# Designing a nanobody against the chaperone NapD

Target, the chaperone NapD from Pseudomonadota: MNITGVLVRALPARFPEALAALRNIAGVEIHAAEEDGGRIVLTLEDGAGYSVEDSLLKVHLIDCISDAALVYQYSDENLMKEMTA

Starting nanobody, numbered sequentially along the chain: QVQLQESGGGLVQAGGSLRLSCAASGRTSDIIIMGWFRQAPGKEREFVAAVLWSGGSTYNADSVKGRFTISRDNAKNTVSLQMNSLKPEDTAVYYCAAKLRGGVSRPGAWYWGQGTQVTVSS

All structures and binding effects here were computed rather than measured, and the predictions may be mistaken.

## 1. S57I and G103E

The first variant, with S57I in CDR2 and G103E in CDR3, was predicted to bind more weakly than the starting design. Neither protein could be placed reliably on the target, so contacts could not explain the difference.

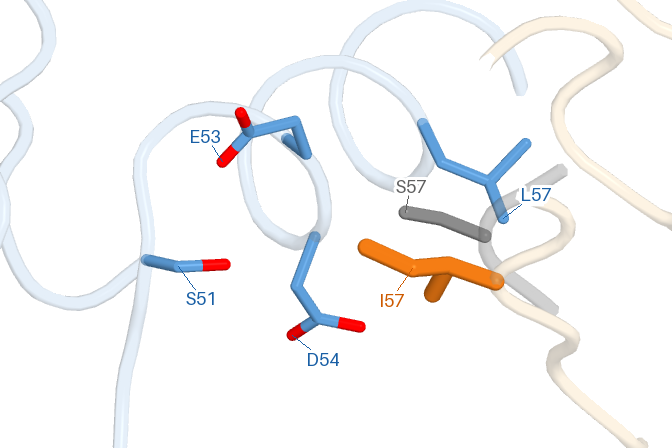
S57I, with the old side chain gray, the new one orange, and target Ser51, Glu53, Asp54 and Leu57 blue. These views use one predicted model apiece and draw its polar contacts as dashes; only those that persist from model to model count as bonds in the text.

## 2. I33W and L52N

Combining I33W in CDR1 with L52N in CDR2 was predicted to impair binding. One replacement added bulk and the other polarity, but the binding mode remained uncertain, and the starting design was kept.

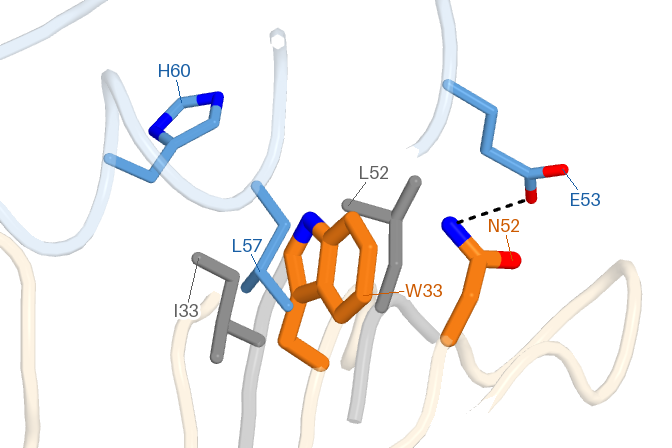
I33W and L52N with target Glu53, Leu57 and His60.

## 3. K99E and G103A

The CDR3 replacements K99E and G103A also weakened predicted binding. They reversed a charge and added a methyl group, again without a dependable complex to interpret.

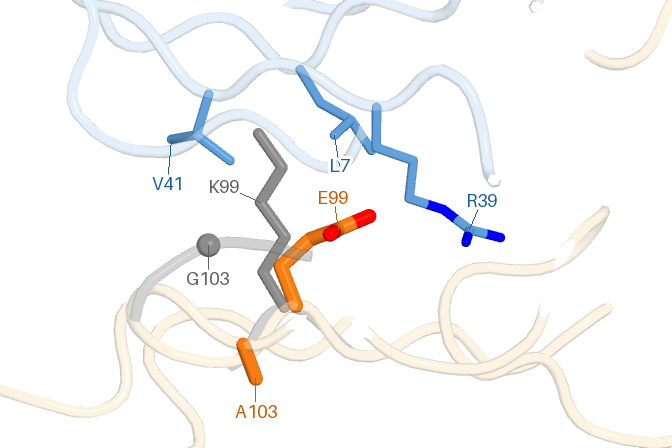
K99E and G103A with target Leu7, Arg39 and Val41, the old binder overlaid on the new pose.

## 4. I33V and V104Y

With I33V in CDR1 and V104Y in CDR3, the nanobody was predicted to bind far more tightly and became the best design so far. A well-defined complex appeared for the first time: binder Val33 rested against target Leu57 and His60 on a helix, while binder Tyr104 lay against target Ser66 and Asp67 on a strand. Valine, one carbon smaller than isoleucine, may have fitted the helix more easily, but this variant did not separate the two replacements.

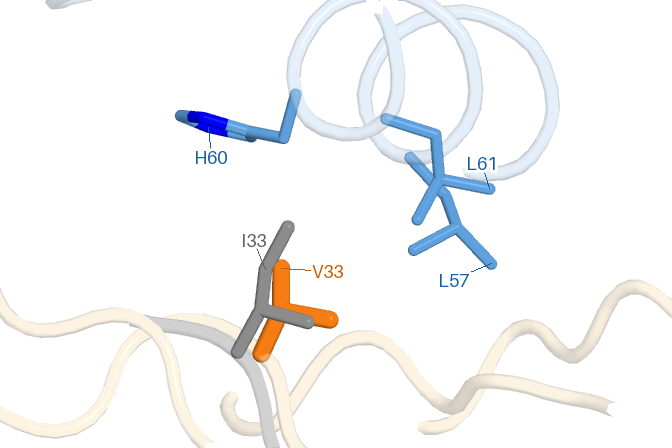
I33V with target Leu57, His60 and Leu61.

## 5. I32V and Y59N

Adding I32V in CDR1 and Y59N in CDR2 was predicted to improve binding, and both were carried forward. Binder Val32 kept the contact that isoleucine had made with target His60. Binder Tyr59 had touched target Lys58 and Leu61, whereas Asn59 met Leu57 and Leu61. The smaller side chains may have settled more comfortably against the helix, though either could have supplied the gain.

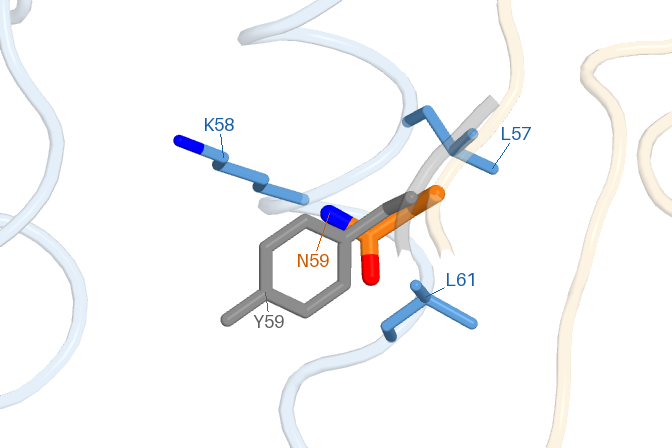
Y59N with target Leu57, Lys58 and Leu61.

## 6. V51W and R101N

The variant carrying V51W in CDR2 and R101N in CDR3 was predicted to bind more weakly than the best design so far. Before and after, binder position 51 only grazed target Leu57, and position 101 only grazed target Asp67. The contacts thus offered no explanation, although losing arginine's positive charge near an aspartate might have mattered.

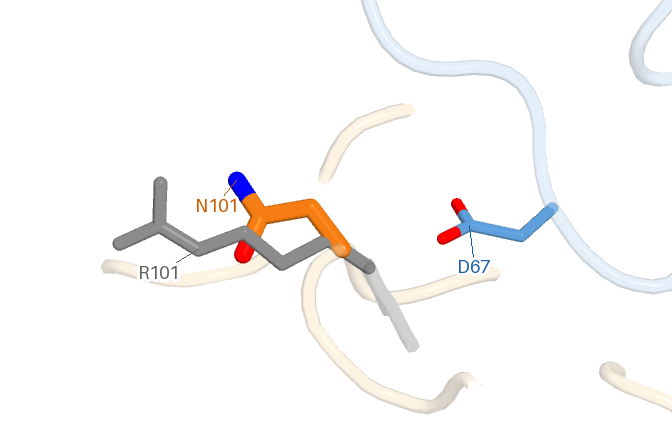
R101N with target Asp67.

## 7. L52R and R106G

A large loss of binding was predicted for L52R in CDR2 with R106G in CDR3. Binder Leu52 had packed against target Glu53, Leu56 and Leu57; arginine kept both leucine contacts and formed a salt bridge with Glu53. Binder Gly106 retained little of Arg106's contact with target Leu11. Elsewhere, binder Ser57 traded its hydrogen bond to target Asp54 for one to the Glu53 backbone, and binder Lys99 gained one to the backbone of target Ile62.

A new salt bridge was therefore no guarantee of progress. Placing a charge beside leucines, or loosening CDR3 with glycine, may have cost more than it returned.

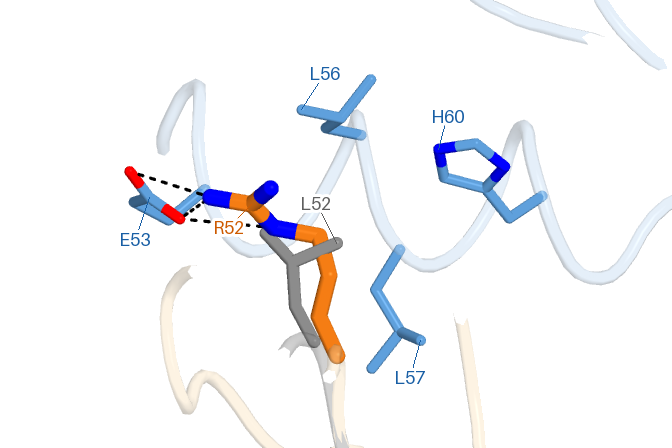
L52R with target Glu53, Leu56, Leu57 and His60.

## 8. K99N and R106W

Together, K99N and R106W in CDR3 were predicted to impair binding severely. Binder Lys99 had donated a hydrogen bond to the backbone of target His60, and binder Arg106 had leaned on target Leu11, but the variant had no reliable placement. Asparagine may have been too short to make that bond, or tryptophan too bulky for its site.

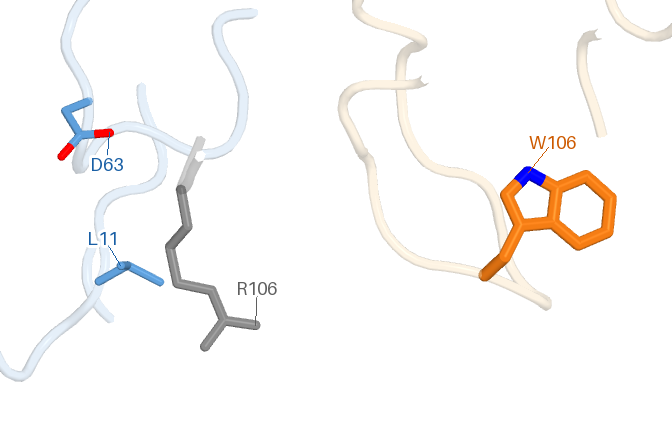
R106W with target Leu11 and Asp63, the variant overlaid on the earlier pose.

## 9. R101V and S105I

Weaker binding was predicted for the CDR3 pair R101V and S105I. Binder position 101 stayed at the fringe of target Asp67, while Ile105 lost the faint contact that Ser105 had made with target Ser66. Such marginal contacts explained little, though a positive charge near Asp67 had again been removed.

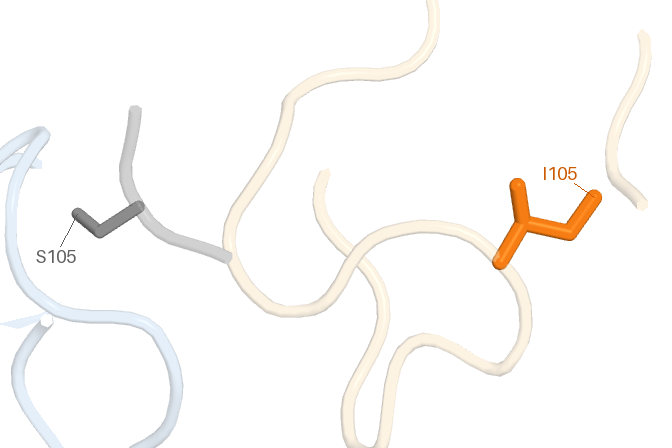
S105I, the old binder overlaid on the new pose, with no target residue near enough to draw.

## 10. V33L and A50R

The variant with V33L in CDR1 and A50R in CDR2 was predicted to bind much more weakly. Binder Val33 had fitted against target Leu57 and His60, and binder Ala50 against target Leu61; afterwards, no trustworthy complex emerged. Both replacements enlarged side chains facing a largely hydrophobic patch, so crowding or a buried charge was a plausible cause.

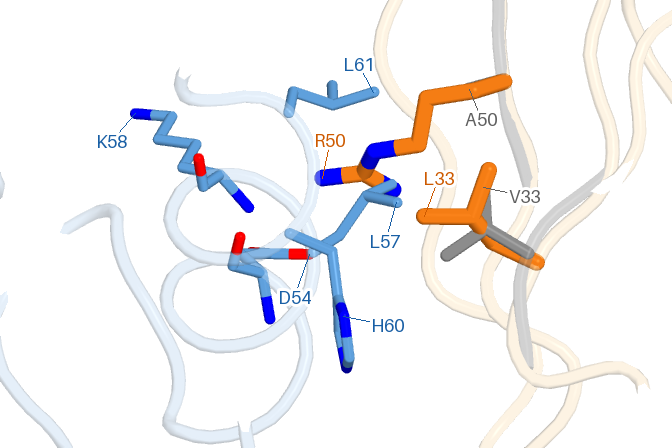
V33L and A50R overlaid on the earlier pose, with target Asp54, Leu57, Lys58, His60 and Leu61.

## 11. S57G and R101L

S57G in CDR2 and R101L in CDR3 were predicted to impair binding. Binder Ser57 had touched target Glu53 and hydrogen-bonded to Asp54, whereas glycine merely skimmed these residues and Leu57. Binder Leu101, like arginine, hardly reached target Asp67. The backbones of binder Gly56 and Thr58 gained hydrogen bonds to target Glu53 and Asp54, respectively, but binder Ala50 lost its packing against target Leu61. The new bonds apparently did not make up for the losses.

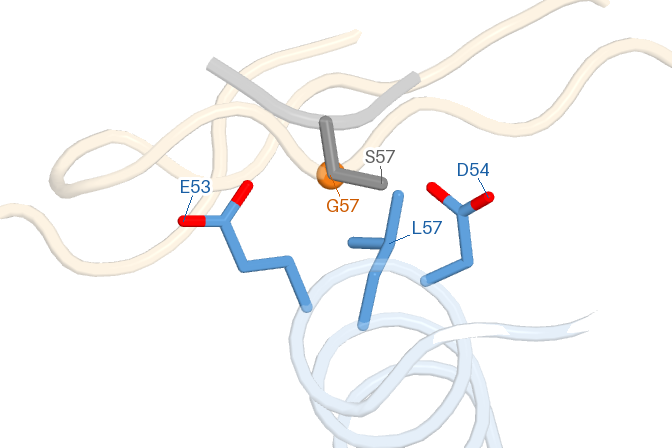
S57G with target Glu53, Asp54 and Leu57.

## 12. Y104V and S105I

Predicted binding was essentially unchanged by Y104V and S105I in CDR3, and neither was adopted. Binder Tyr104 by now only brushed target Ser66, as did valine, and Ile105 again lost serine's light touch there. Tyrosine thus seemed dispensable in this background, pointing indirectly to I33V in variant 4. Likewise, the tolerance of S105I here cast suspicion on R101V in variant 9.

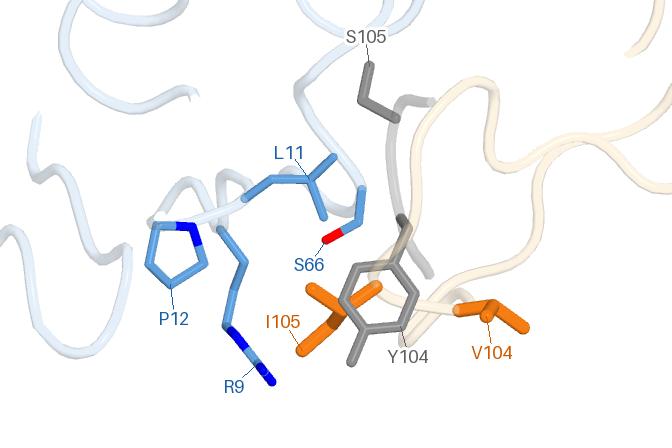
Y104V and S105I with target Arg9, Leu11, Pro12 and Ser66, the old binder overlaid on the new pose.

## 13. S57L and G102S

Pairing S57L in CDR2 with G102S in CDR3 was predicted to weaken binding greatly. Binder Ser57 had hydrogen-bonded to target Asp54, and the backbone of binder Gly102 to target Asp67; the variant's position on the target was uncertain. Leucine may have suited the acidic end of the helix poorly, or the loop may have needed a backbone shape that glycine adopts most easily.

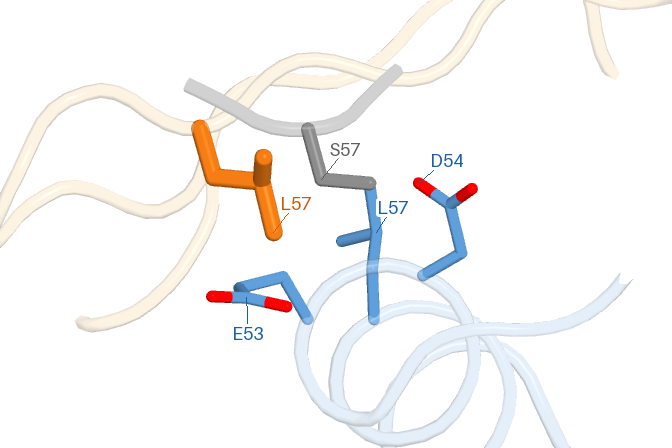
S57L with target Glu53, Asp54 and Leu57.

## 14. S57T and G103L

The variant with S57T in CDR2 and G103L in CDR3 was predicted to bind more tightly and became the best design so far. Binder Thr57 packed against target Glu53 and Asp54, without serine's hydrogen bond. Where binder Gly103 had only grazed target Ser66 and Asp67, Leu103 used its backbone to hydrogen-bond to target Arg9.

Binder Lys99 also gained a hydrogen bond to target His60 and contact with Ser66, and the backbone of binder Gly108 bonded to target Asp67. Leucine, less flexible than glycine, may have organized CDR3, although threonine's share remained unknown.

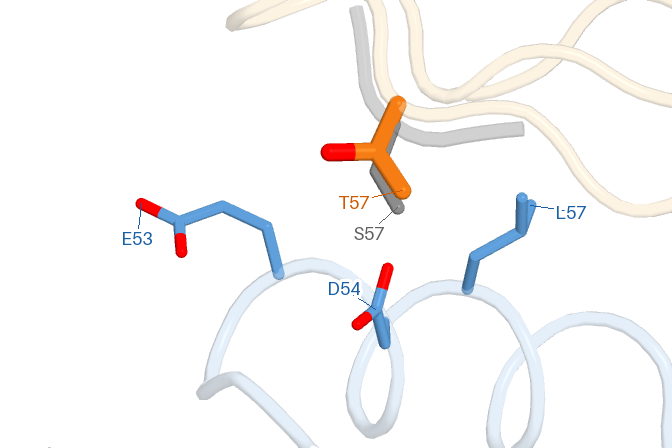
S57T with target Glu53, Asp54 and Leu57.

## 15. V32M and P107F

Much weaker binding was predicted when V32M in CDR1 accompanied P107F in CDR3. Binder Met32 still met target His60, and Phe107 packed against target Ser66, where proline had only brushed Arg9, Ser66 and Asp67. However, binder Lys99 lost its newly gained contacts with target His60 and Ser66, and binder Gly102 lost its bond to target Asp67. Proline's rigid ring may have supported the loop despite making little contact itself.

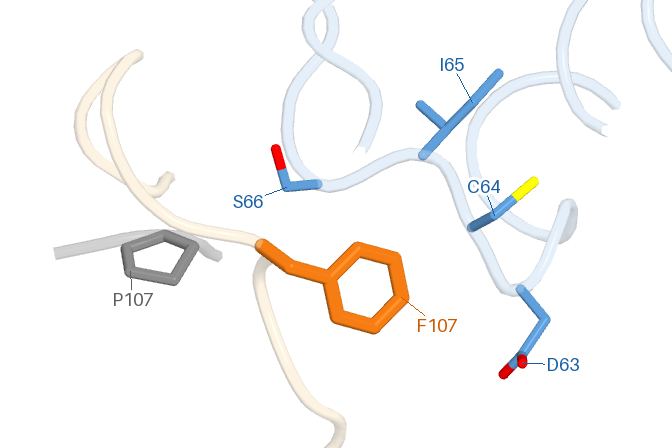
P107F with target Asp63, Cys64, Ile65 and Ser66, the old binder overlaid on the new pose.

## 16. R106Y and G108E

The CDR3 replacements R106Y and G108E were predicted to impair binding. Binder Arg106 had lightly touched target Arg9, and Gly108 had bonded to target Asp67; neither new residue held a lasting contact. Hydrogen bonds from binder Lys99 to target His60 and from binder Leu103 to target Arg9 also disappeared. Glutamate may have been repelled by Asp67 or distorted the loop.

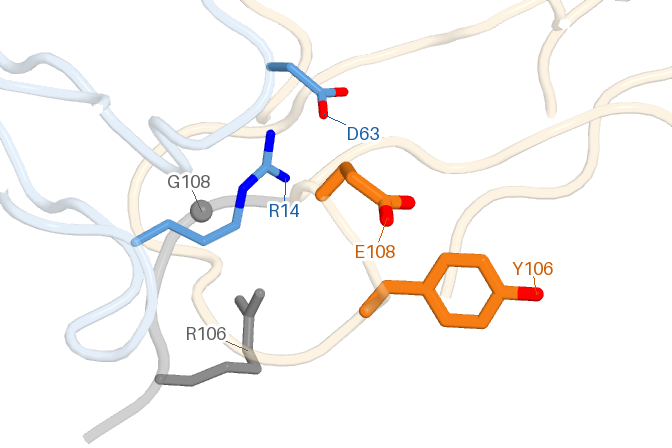
R106Y and G108E with target Arg14 and Asp63, the old binder overlaid on the new pose.

## 17. G108N and W110L

Predicted binding fell sharply with G108N and W110L in CDR3. Binder Gly108 had bonded to target Asp67 and binder Trp110 had covered target Leu61, but the variant could not be positioned with confidence. Losing glycine's backbone freedom, tryptophan's broad hydrophobic face, or both could have been responsible.

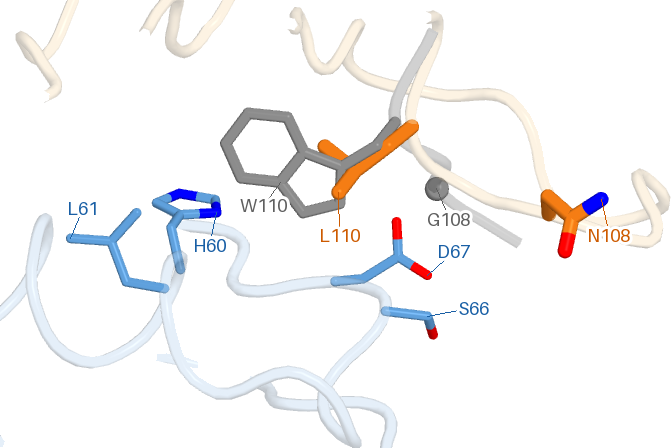
G108N and W110L overlaid on the earlier pose, with target His60, Leu61, Ser66 and Asp67.

## 18. T57M and P107Y

With T57M in CDR2 and P107Y in CDR3, the nanobody was predicted to bind far more weakly. Binder Met57 kept threonine's contacts with target Glu53 and Asp54, but Tyr107 left proline's neighbors and only grazed target Leu11. The binder shifted, its Lys99 losing a hydrogen bond to target His60 and contact with Ser66, and its Leu103 losing the bond to target Arg9. As in variant 15, an aromatic residue in place of proline may have disrupted CDR3.

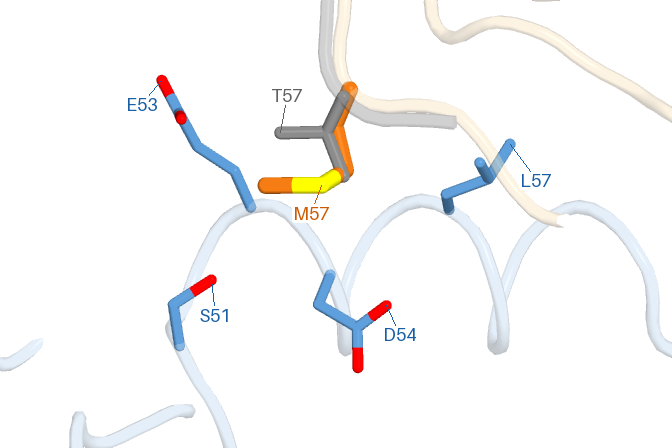
T57M with target Ser51, Glu53, Asp54 and Leu57.

## What NapD wants from a binder

Variant 14 was the best overall. It carried I32V, I33V, S57T, Y59N, G103L and V104Y, and was predicted to bind far more tightly than the starting nanobody.

Final design: QVQLQESGGGLVQAGGSLRLSCAASGRTSDIVVMGWFRQAPGKEREFVAAVLWSGGTTNNADSVKGRFTISRDNAKNTVSLQMNSLKPEDTAVYYCAAKLRGLYSRPGAWYWGQGTQVTVSS

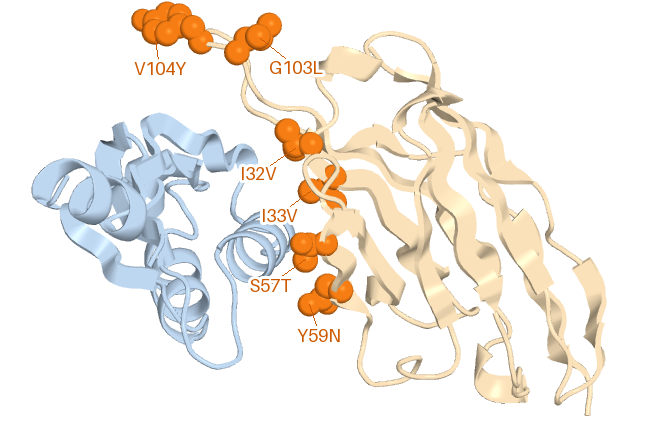
The final complex, with the target pale blue, the binder pale orange, and side chains that differ from the start as orange spheres.

Against the target helix, the predictions favored compact binder side chains: Val32 and Val33 at target His60, with Val33 also on Leu57, and Ala50 and Asn59 at target Leu61. Larger hydrophobic residues completed this surface, with binder Leu52 on target Glu53, Leu56 and Leu57, and binder Phe47 (framework) and Trp110 on target Leu61. A small hydroxyl-bearing residue at binder position 57 suited target Glu53 and Asp54.

In CDR3, the predictions favored a hydrogen-bond network. The long binder Lys99 reached target His60 and the backbones of His60 and Ile65, while the backbones of binder Gly102 and Gly108 bonded to target Asp67, and that of Leu103 to target Arg9. Binder Pro107 and Arg101 appeared worth keeping despite their sparse contacts, whereas positions 104 and 105 seemed more tolerant.

The predictions disfavored variants with more bulk at binder positions 32 or 33, arginine at 50 or 52, aromatics at 106 or 107, or replacements of Lys99, Gly102, Gly108 or Trp110. Because every variant changed two residues, these preferences remained inferences about individual positions.